The target was a palmitoyl-protein hydrolase from Strongyloidoidea.

Target sequence: MKAVTSIPPLIIPALTHHTATVIFLHGRGDTAYGWIDSLKNEVRLPHVKYILPTAIRRPYSFYGGELMTAWYDVHNNSGKRMEDDVSVEEGRQYIYQLIEEERKIGIPYNRIVLGGFSMGGCLSLYTTLSAPFKLAGAITMSCYLLQKHLFPKICTHNNETPIWLGTGDHDKIIDISLVKESIDIINKCNNELIFQIYKGLDHSVTRQELDDCKDFLERIIP

Starting minibinder sequence: MKEGVEILSEEEFTEGNFDIIRQELQVKRKKSGKWYYYTLTASYDRKTGKLTVIVEQPDGGEILYSKKLKSPEEIQKALDDLLDFISNL

All structures and effects described here were computed, with predicted complexes judged at the binding interface, and none was measured.

The first mutant carried aspartate in place of the binder's Lys31 and valine in place of Ile63, and it was predicted to diminish binding sharply. In the starting design, which served as the parent, Lys31 reached from a loop to form a salt bridge with the target's Asp215, while Ile63, on the fifth strand, packed against the target's Gln196. Aspartate would bring like charges together and valine would offer less surface, but the mutant could not be reliably placed on the target, so neither explanation could be checked.

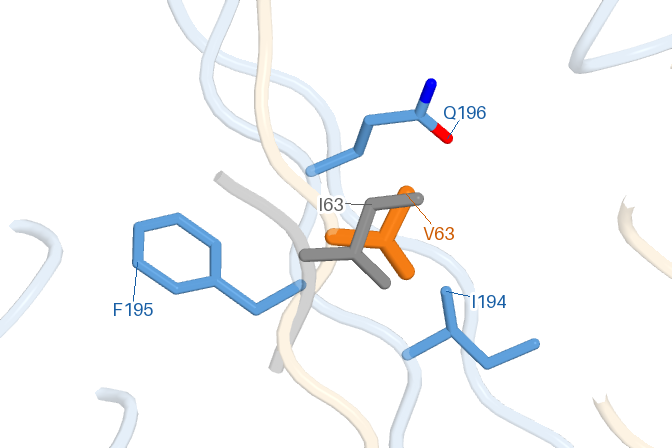
Valine in place of Ile63 near the target's Ile194, Phe195 and Gln196, with the old side chain gray, the new one orange and target residues blue. In every panel, a dashed line is a polar contact in that particular model; the text counts only contacts that most of the models share.

With glutamine in place of Asp59 and valine in place of Ser66, the second mutant came out behind in the prediction. The loop residue Asp59 had only grazed the target's Lys199, and glutamine made no lasting contact. On the fifth strand, Val66 kept the backbone hydrogen bond to the target's Leu193 but, lacking serine's hydroxyl, merely rested against the target's Asn187. The lost hydrogen bond to that asparagine was a plausible cause.

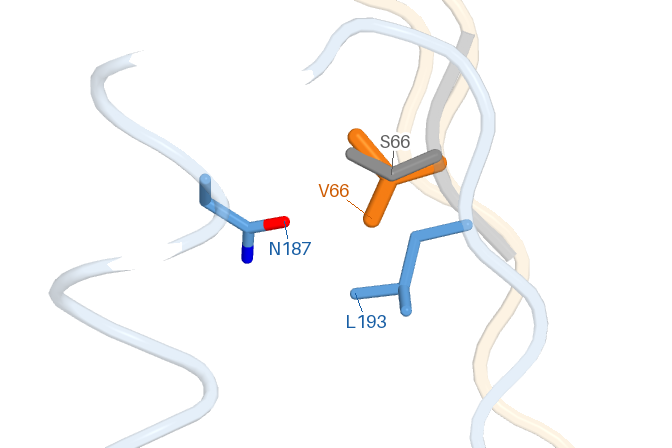
Valine in place of Ser66, beside the target's Asn187 and Leu193.

Tyrosine in place of Lys50, together with threonine in place of Asp59, gave a large predicted loss. From the fourth strand, Lys50 had donated hydrogen bonds to the backbone of the target's Asn187 and Asn190. A flexible amine suits backbone carbonyls in a way that a rigid ring may not, although the lack of a trustworthy pose left the cause open.

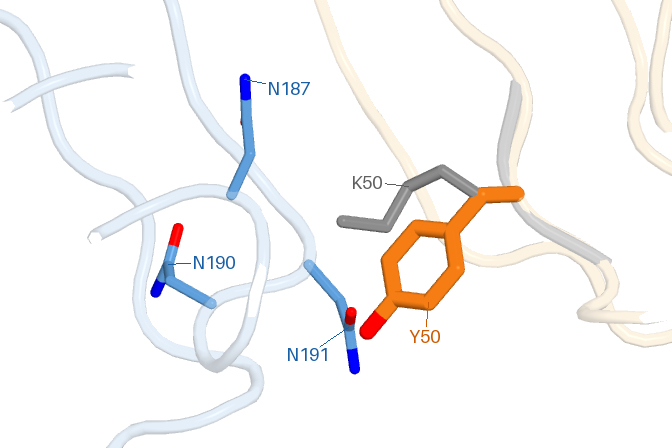
Tyrosine in place of Lys50, laid onto the parent's pose near the target's Asn187, Asn190 and Asn191.

The fourth mutant, with lysine in place of Glu62 and isoleucine in place of Lys68, underperformed badly in silico. These positions lay toward opposite ends of the fifth strand, where the parent packed against, and formed backbone hydrogen bonds with, the target's Ile197 and Asn191, respectively. Again no dependable complex emerged. Since both new residues could in principle form the same backbone bonds, the side chains presumably disturbed the fit in another way.

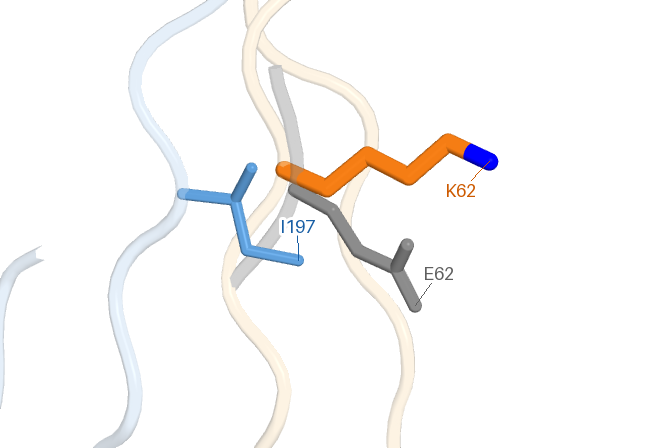
Lysine in place of Glu62, with the target's Ile197.

Glutamine in place of Leu64 and tyrosine in place of Phe85 were together predicted to boost binding. Gln64 preserved leucine's packing and backbone pairing with the target's Phe195. On the binder's helix, Phe85 had lain against the target's Ile194, Gln196, Phe216 and Arg219. Tyrosine still packed on Ile194 and Arg219, and it added hydrogen bonds to the target's Trp164 and Gln196, suggesting that this partly polar site suited a ring tipped with a hydroxyl.

Nearby, the binder's Tyr65 and Lys67 engaged the target's Glu192, while Lys50 lost its bond to Asn190 and Lys68 released Asn191. Neither mutation was tested alone, and both were carried forward in the new parent.

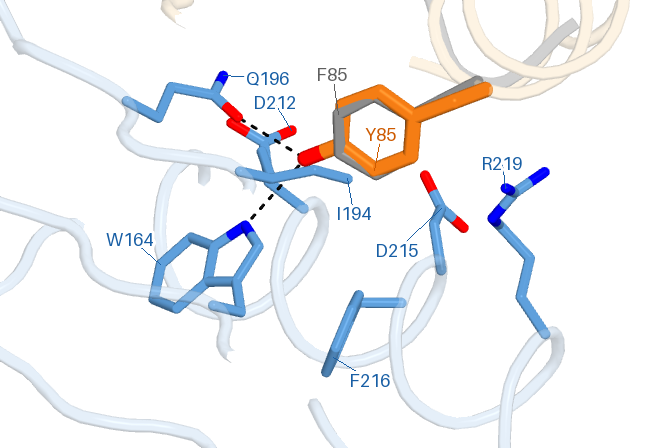
Tyrosine in place of Phe85, among the target's Trp164, Ile194, Gln196, Phe216 and Arg219.

The sixth mutant had asparagine in place of Tyr85 and phenylalanine in place of Leu89, a pair computed to be strongly unfavorable. Asn85 hydrogen-bonded to the target's Arg219 but no longer reached Trp164, Gln196 or Ile194, so polarity alone seemed a poor substitute for the ring. At the binder's C-terminus, Phe89 only brushed the target's Asp212 and its neighbors, where leucine had packed. The binder's Tyr65 also let go of the target's Glu192.

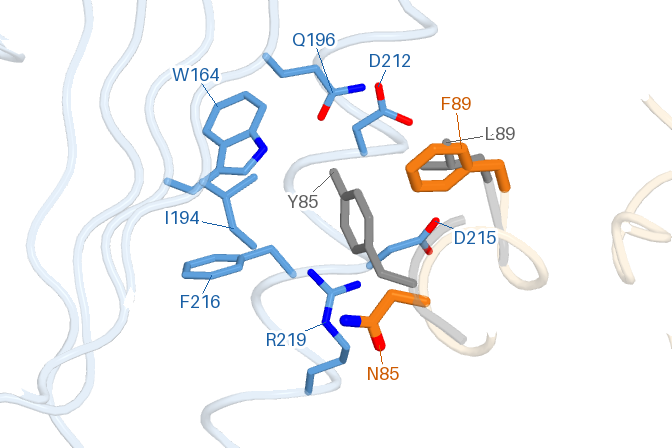
Asparagine in place of Tyr85 and phenylalanine in place of Leu89, near the target's Trp164, Gln196, Asp212 and Arg219.

Arginine in place of Lys31 and valine in place of Glu62 left predicted binding about the same. Arginine kept the salt bridge to the target's Asp215 and added another, along with a hydrogen bond, to Asp211. Valine maintained the packing and backbone pairing with the target's Ile197. The extra contacts brought no net advantage, and the parent was retained.

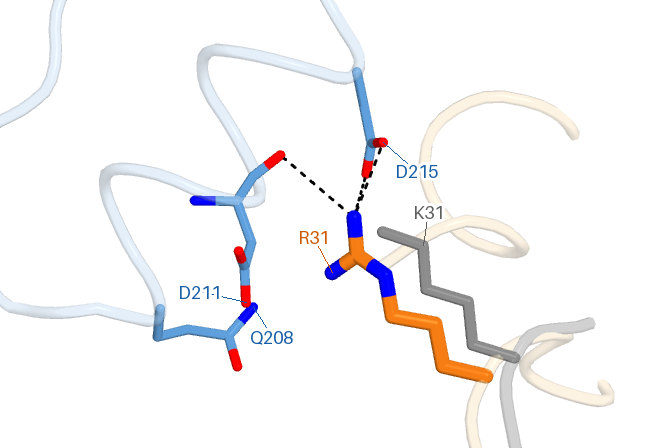
Arginine in place of Lys31, with the target's Gln208, Asp211 and Asp215.

A predicted loss followed from glutamate in place of Lys68 and tyrosine in place of Leu89. Position 68 exchanged packing on the target's Asn190 for a hydrogen bond to Asn191, and Tyr89 lay against the target's Gln208 rather than Asp212. The binder's Tyr65 lost its packing on the target's Glu192, while its Asp84 gained a salt bridge to Arg219. These mixed changes did not clearly explain the result.

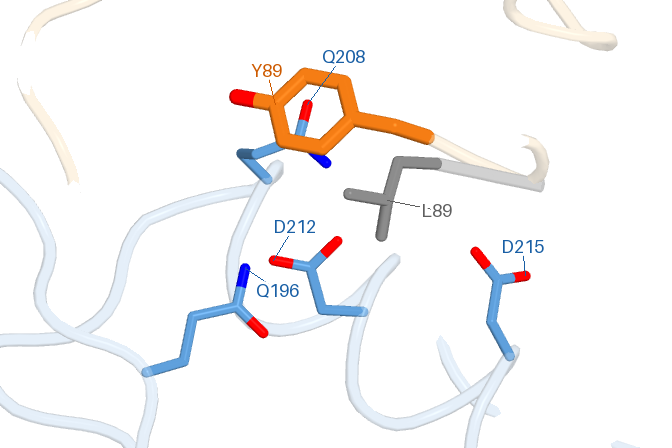
Tyrosine in place of Leu89, near the target's Gln196, Gln208, Asp212 and Asp215.

The ninth mutant, with serine in place of Lys67 and phenylalanine in place of Leu89, came out level with the parent in the prediction. On the fifth strand, Ser67 hydrogen-bonded to the target's Glu192, against which lysine had packed, and Phe89 took over leucine's contact with the target's Asp212. Neither mutation was kept, but the tolerance of Phe89 here pointed to Asn85 as the likelier problem in the sixth mutant.

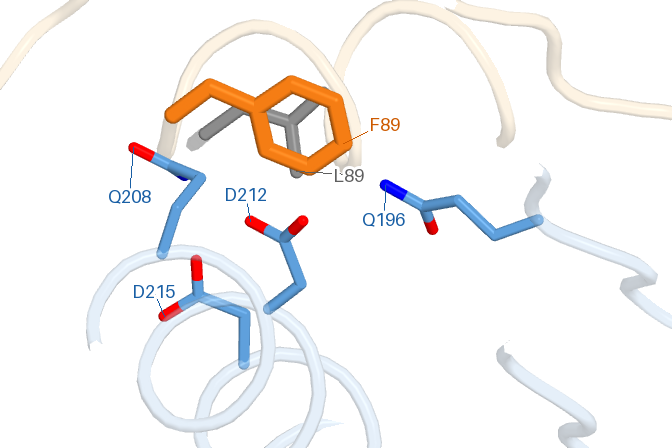
Phenylalanine in place of Leu89, beside the target's Gln208, Asp212 and Asp215.

Arginine in place of Glu62 and methionine in place of Tyr85 were predicted to diminish binding greatly. Arg62 still paired with the target's Ile197 but brought a positive charge close to the target's Lys180, a repulsion that might also have affected the earlier lysine here. Methionine packed only on the target's Arg219, giving up tyrosine's hydrogen bonds and its contact with Ile194. Either change could have been costly.

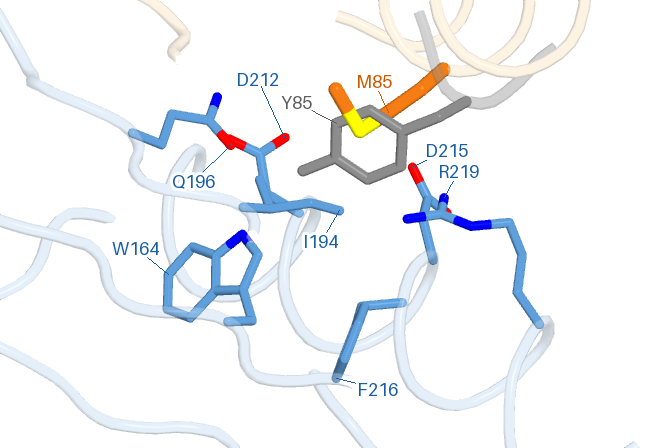
Methionine in place of Tyr85, with the target's Trp164, Ile194, Gln196 and Arg219.

The eleventh mutant combined aspartate in place of Glu62 with asparagine in place of Asp84 and underperformed in silico. Position 84, on the helix, had no persistent contact with the target in either parent or mutant. Asp62 kept the backbone bond to the target's Ile197 but ceased to pack against it, suggesting that the shorter side chain supplied too little nonpolar surface.

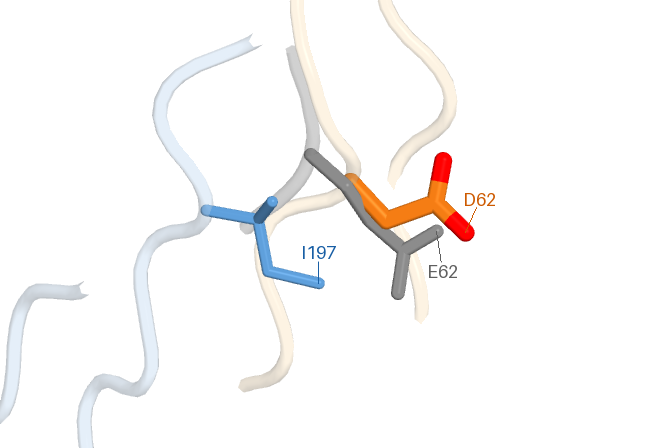
Aspartate in place of Glu62, next to the target's Ile197.

With tyrosine in place of Lys31 and arginine in place of Tyr85, the twelfth mutant fell far behind in the prediction. Tyr31 forfeited the salt bridge to the target's Asp215 and found no stable partner. Arg85 lost the hydrogen bonds to the target's Trp164 and Gln196 and set its charge beside the target's Arg219. An attraction had thus gone at one site and a probable repulsion had appeared at another.

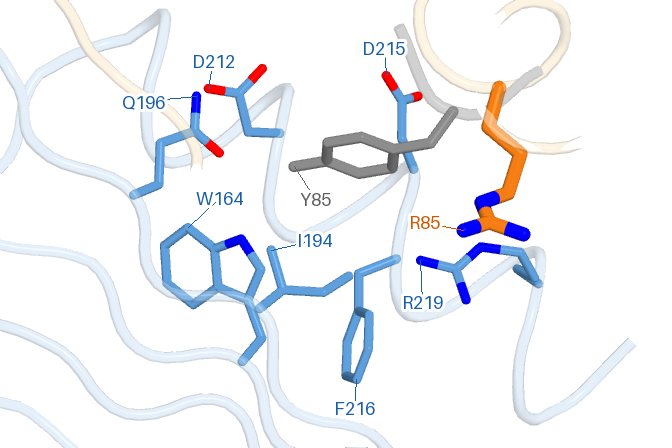
Arginine in place of Tyr85, among the target's Trp164, Ile194, Gln196 and Arg219.

Aspartate in place of Glu62 was next paired with histidine in place of Tyr85, for a large predicted loss. Asp62 again failed to pack on the target's Ile197. Histidine kept a hydrogen bond to the target's Gln196, but the smaller ring lost contact with Trp164, Ile194 and Arg219. The drop exceeded that of the other Asp62 mutant, which suggested that histidine added a penalty of its own.

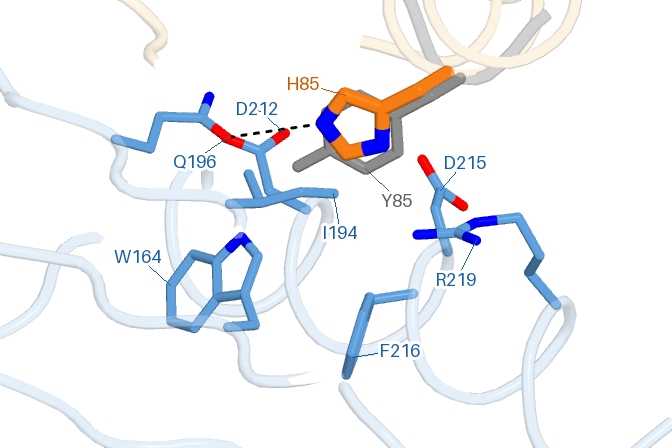
Histidine in place of Tyr85, near the target's Trp164, Ile194, Gln196 and Arg219.

Glycine in place of Ser66 and tryptophan in place of Tyr85 were computed to be unfavorable. Like valine before it, glycine preserved the backbone bond to the target's Leu193 but lost the hydrogen bond to Asn187. Tryptophan packed on the target's Ile194 and Gln196 without reproducing tyrosine's hydrogen bonds. Both mutations removed a hydroxyl, and their effects could not be separated.

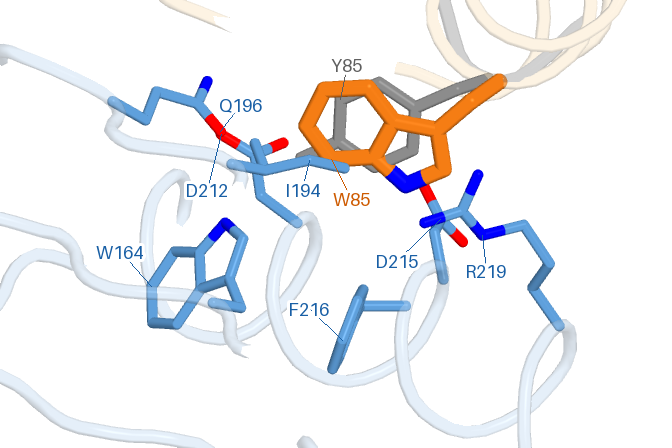
Tryptophan in place of Tyr85, with the target's Trp164, Ile194 and Gln196.

The fifteenth mutant, with isoleucine in place of Glu62 and glutamine in place of Leu89, outperformed the parent in silico. Ile62 kept the backbone pairing and packing with the target's Ile197, now offering a hydrophobic side chain to a hydrophobic neighbor. Gln89 only skimmed the target's Gln196, Gln208 and Asp212, a polar patch that might suit an amide. The binder's Tyr85 gained packing on the target's Asp215 as Lys31 lost its salt bridge there. The contacts did not reveal which mutation mattered more, and both passed into the new parent.

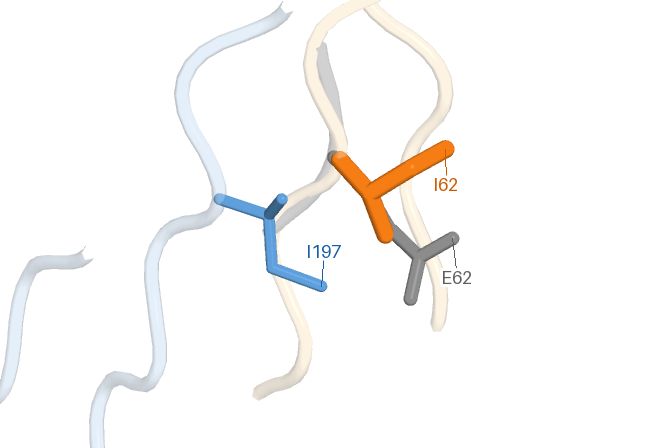
Isoleucine in place of Glu62, beside the target's Ile197.

On this parent, glycine in place of Ser66 and tryptophan in place of Tyr85 were predicted to diminish binding severely. Gly66 once more lacked the hydrogen bond to the target's Asn187. Trp85 packed against the target's Trp164, Ile194 and Asp215, but the hydrogen bonds to Trp164 and Gln196 disappeared. In neither background did the larger ring appear to make up for the missing polar contacts.

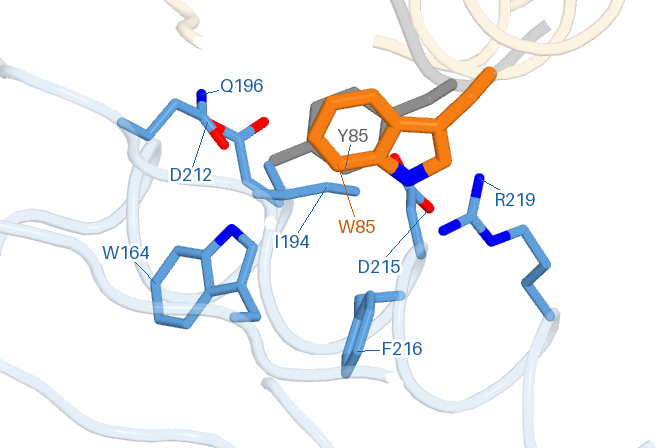
Tryptophan in place of Tyr85, near the target's Trp164, Ile194, Gln196 and Asp215.

The best design overall was therefore the fifteenth mutant, which differed from the start by Ile62, Gln64, Tyr85 and Gln89. It came out far ahead of the starting design in the prediction, with a confidently modelled interface.

Final sequence: MKEGVEILSEEEFTEGNFDIIRQELQVKRKKSGKWYYYTLTASYDRKTGKLTVIVEQPDGGIIQYSKKLKSPEEIQKALDDLLDYISNQ

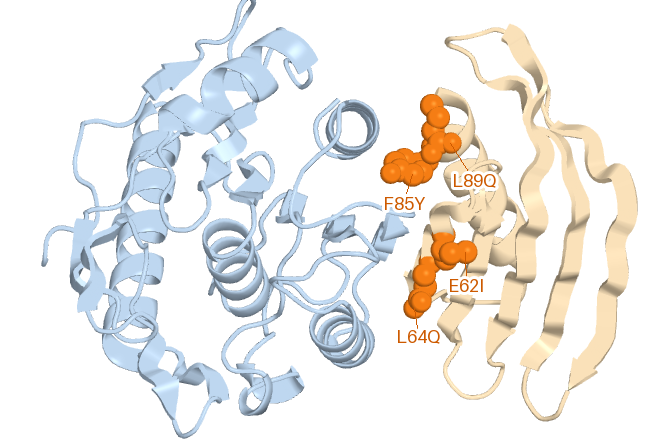
The final complex, with the target pale blue, the binder pale orange and the side chains that differ from the start shown as orange spheres.

The predictions favored a binder whose positions 62, 64 and 66 paired through the backbone with the target's strand at Ile197, Phe195 and Leu193. Position 62 did best with a side chain that packed on Ile197, such as isoleucine, while mutants with aspartate or a positive charge there fared poorly. Position 64 accepted leucine or glutamine, and position 66 favored serine, whose hydroxyl reached the target's Asn187. Between them, Ile63 packed on the target's Gln196, and Tyr65 on Ile194 and Glu192.

On the helix, the predictions favored tyrosine at position 85, combining packing on the target's Ile194 with hydrogen bonds to Trp164 and Gln196. Every mutant that replaced this tyrosine lost ground, although each also carried another mutation. At the edges, the favored residues were lysine at position 50, facing the backbone of the target's Asn187, and lysine or arginine at position 31, facing the acidic Asp211 and Asp215, while position 89 was more tolerant. The features to avoid, by these predictions, were an acid beside that acidic pair, a positive charge near the target's Lys180 or Arg219, and the loss of the hydroxyls at binder positions 66 and 85.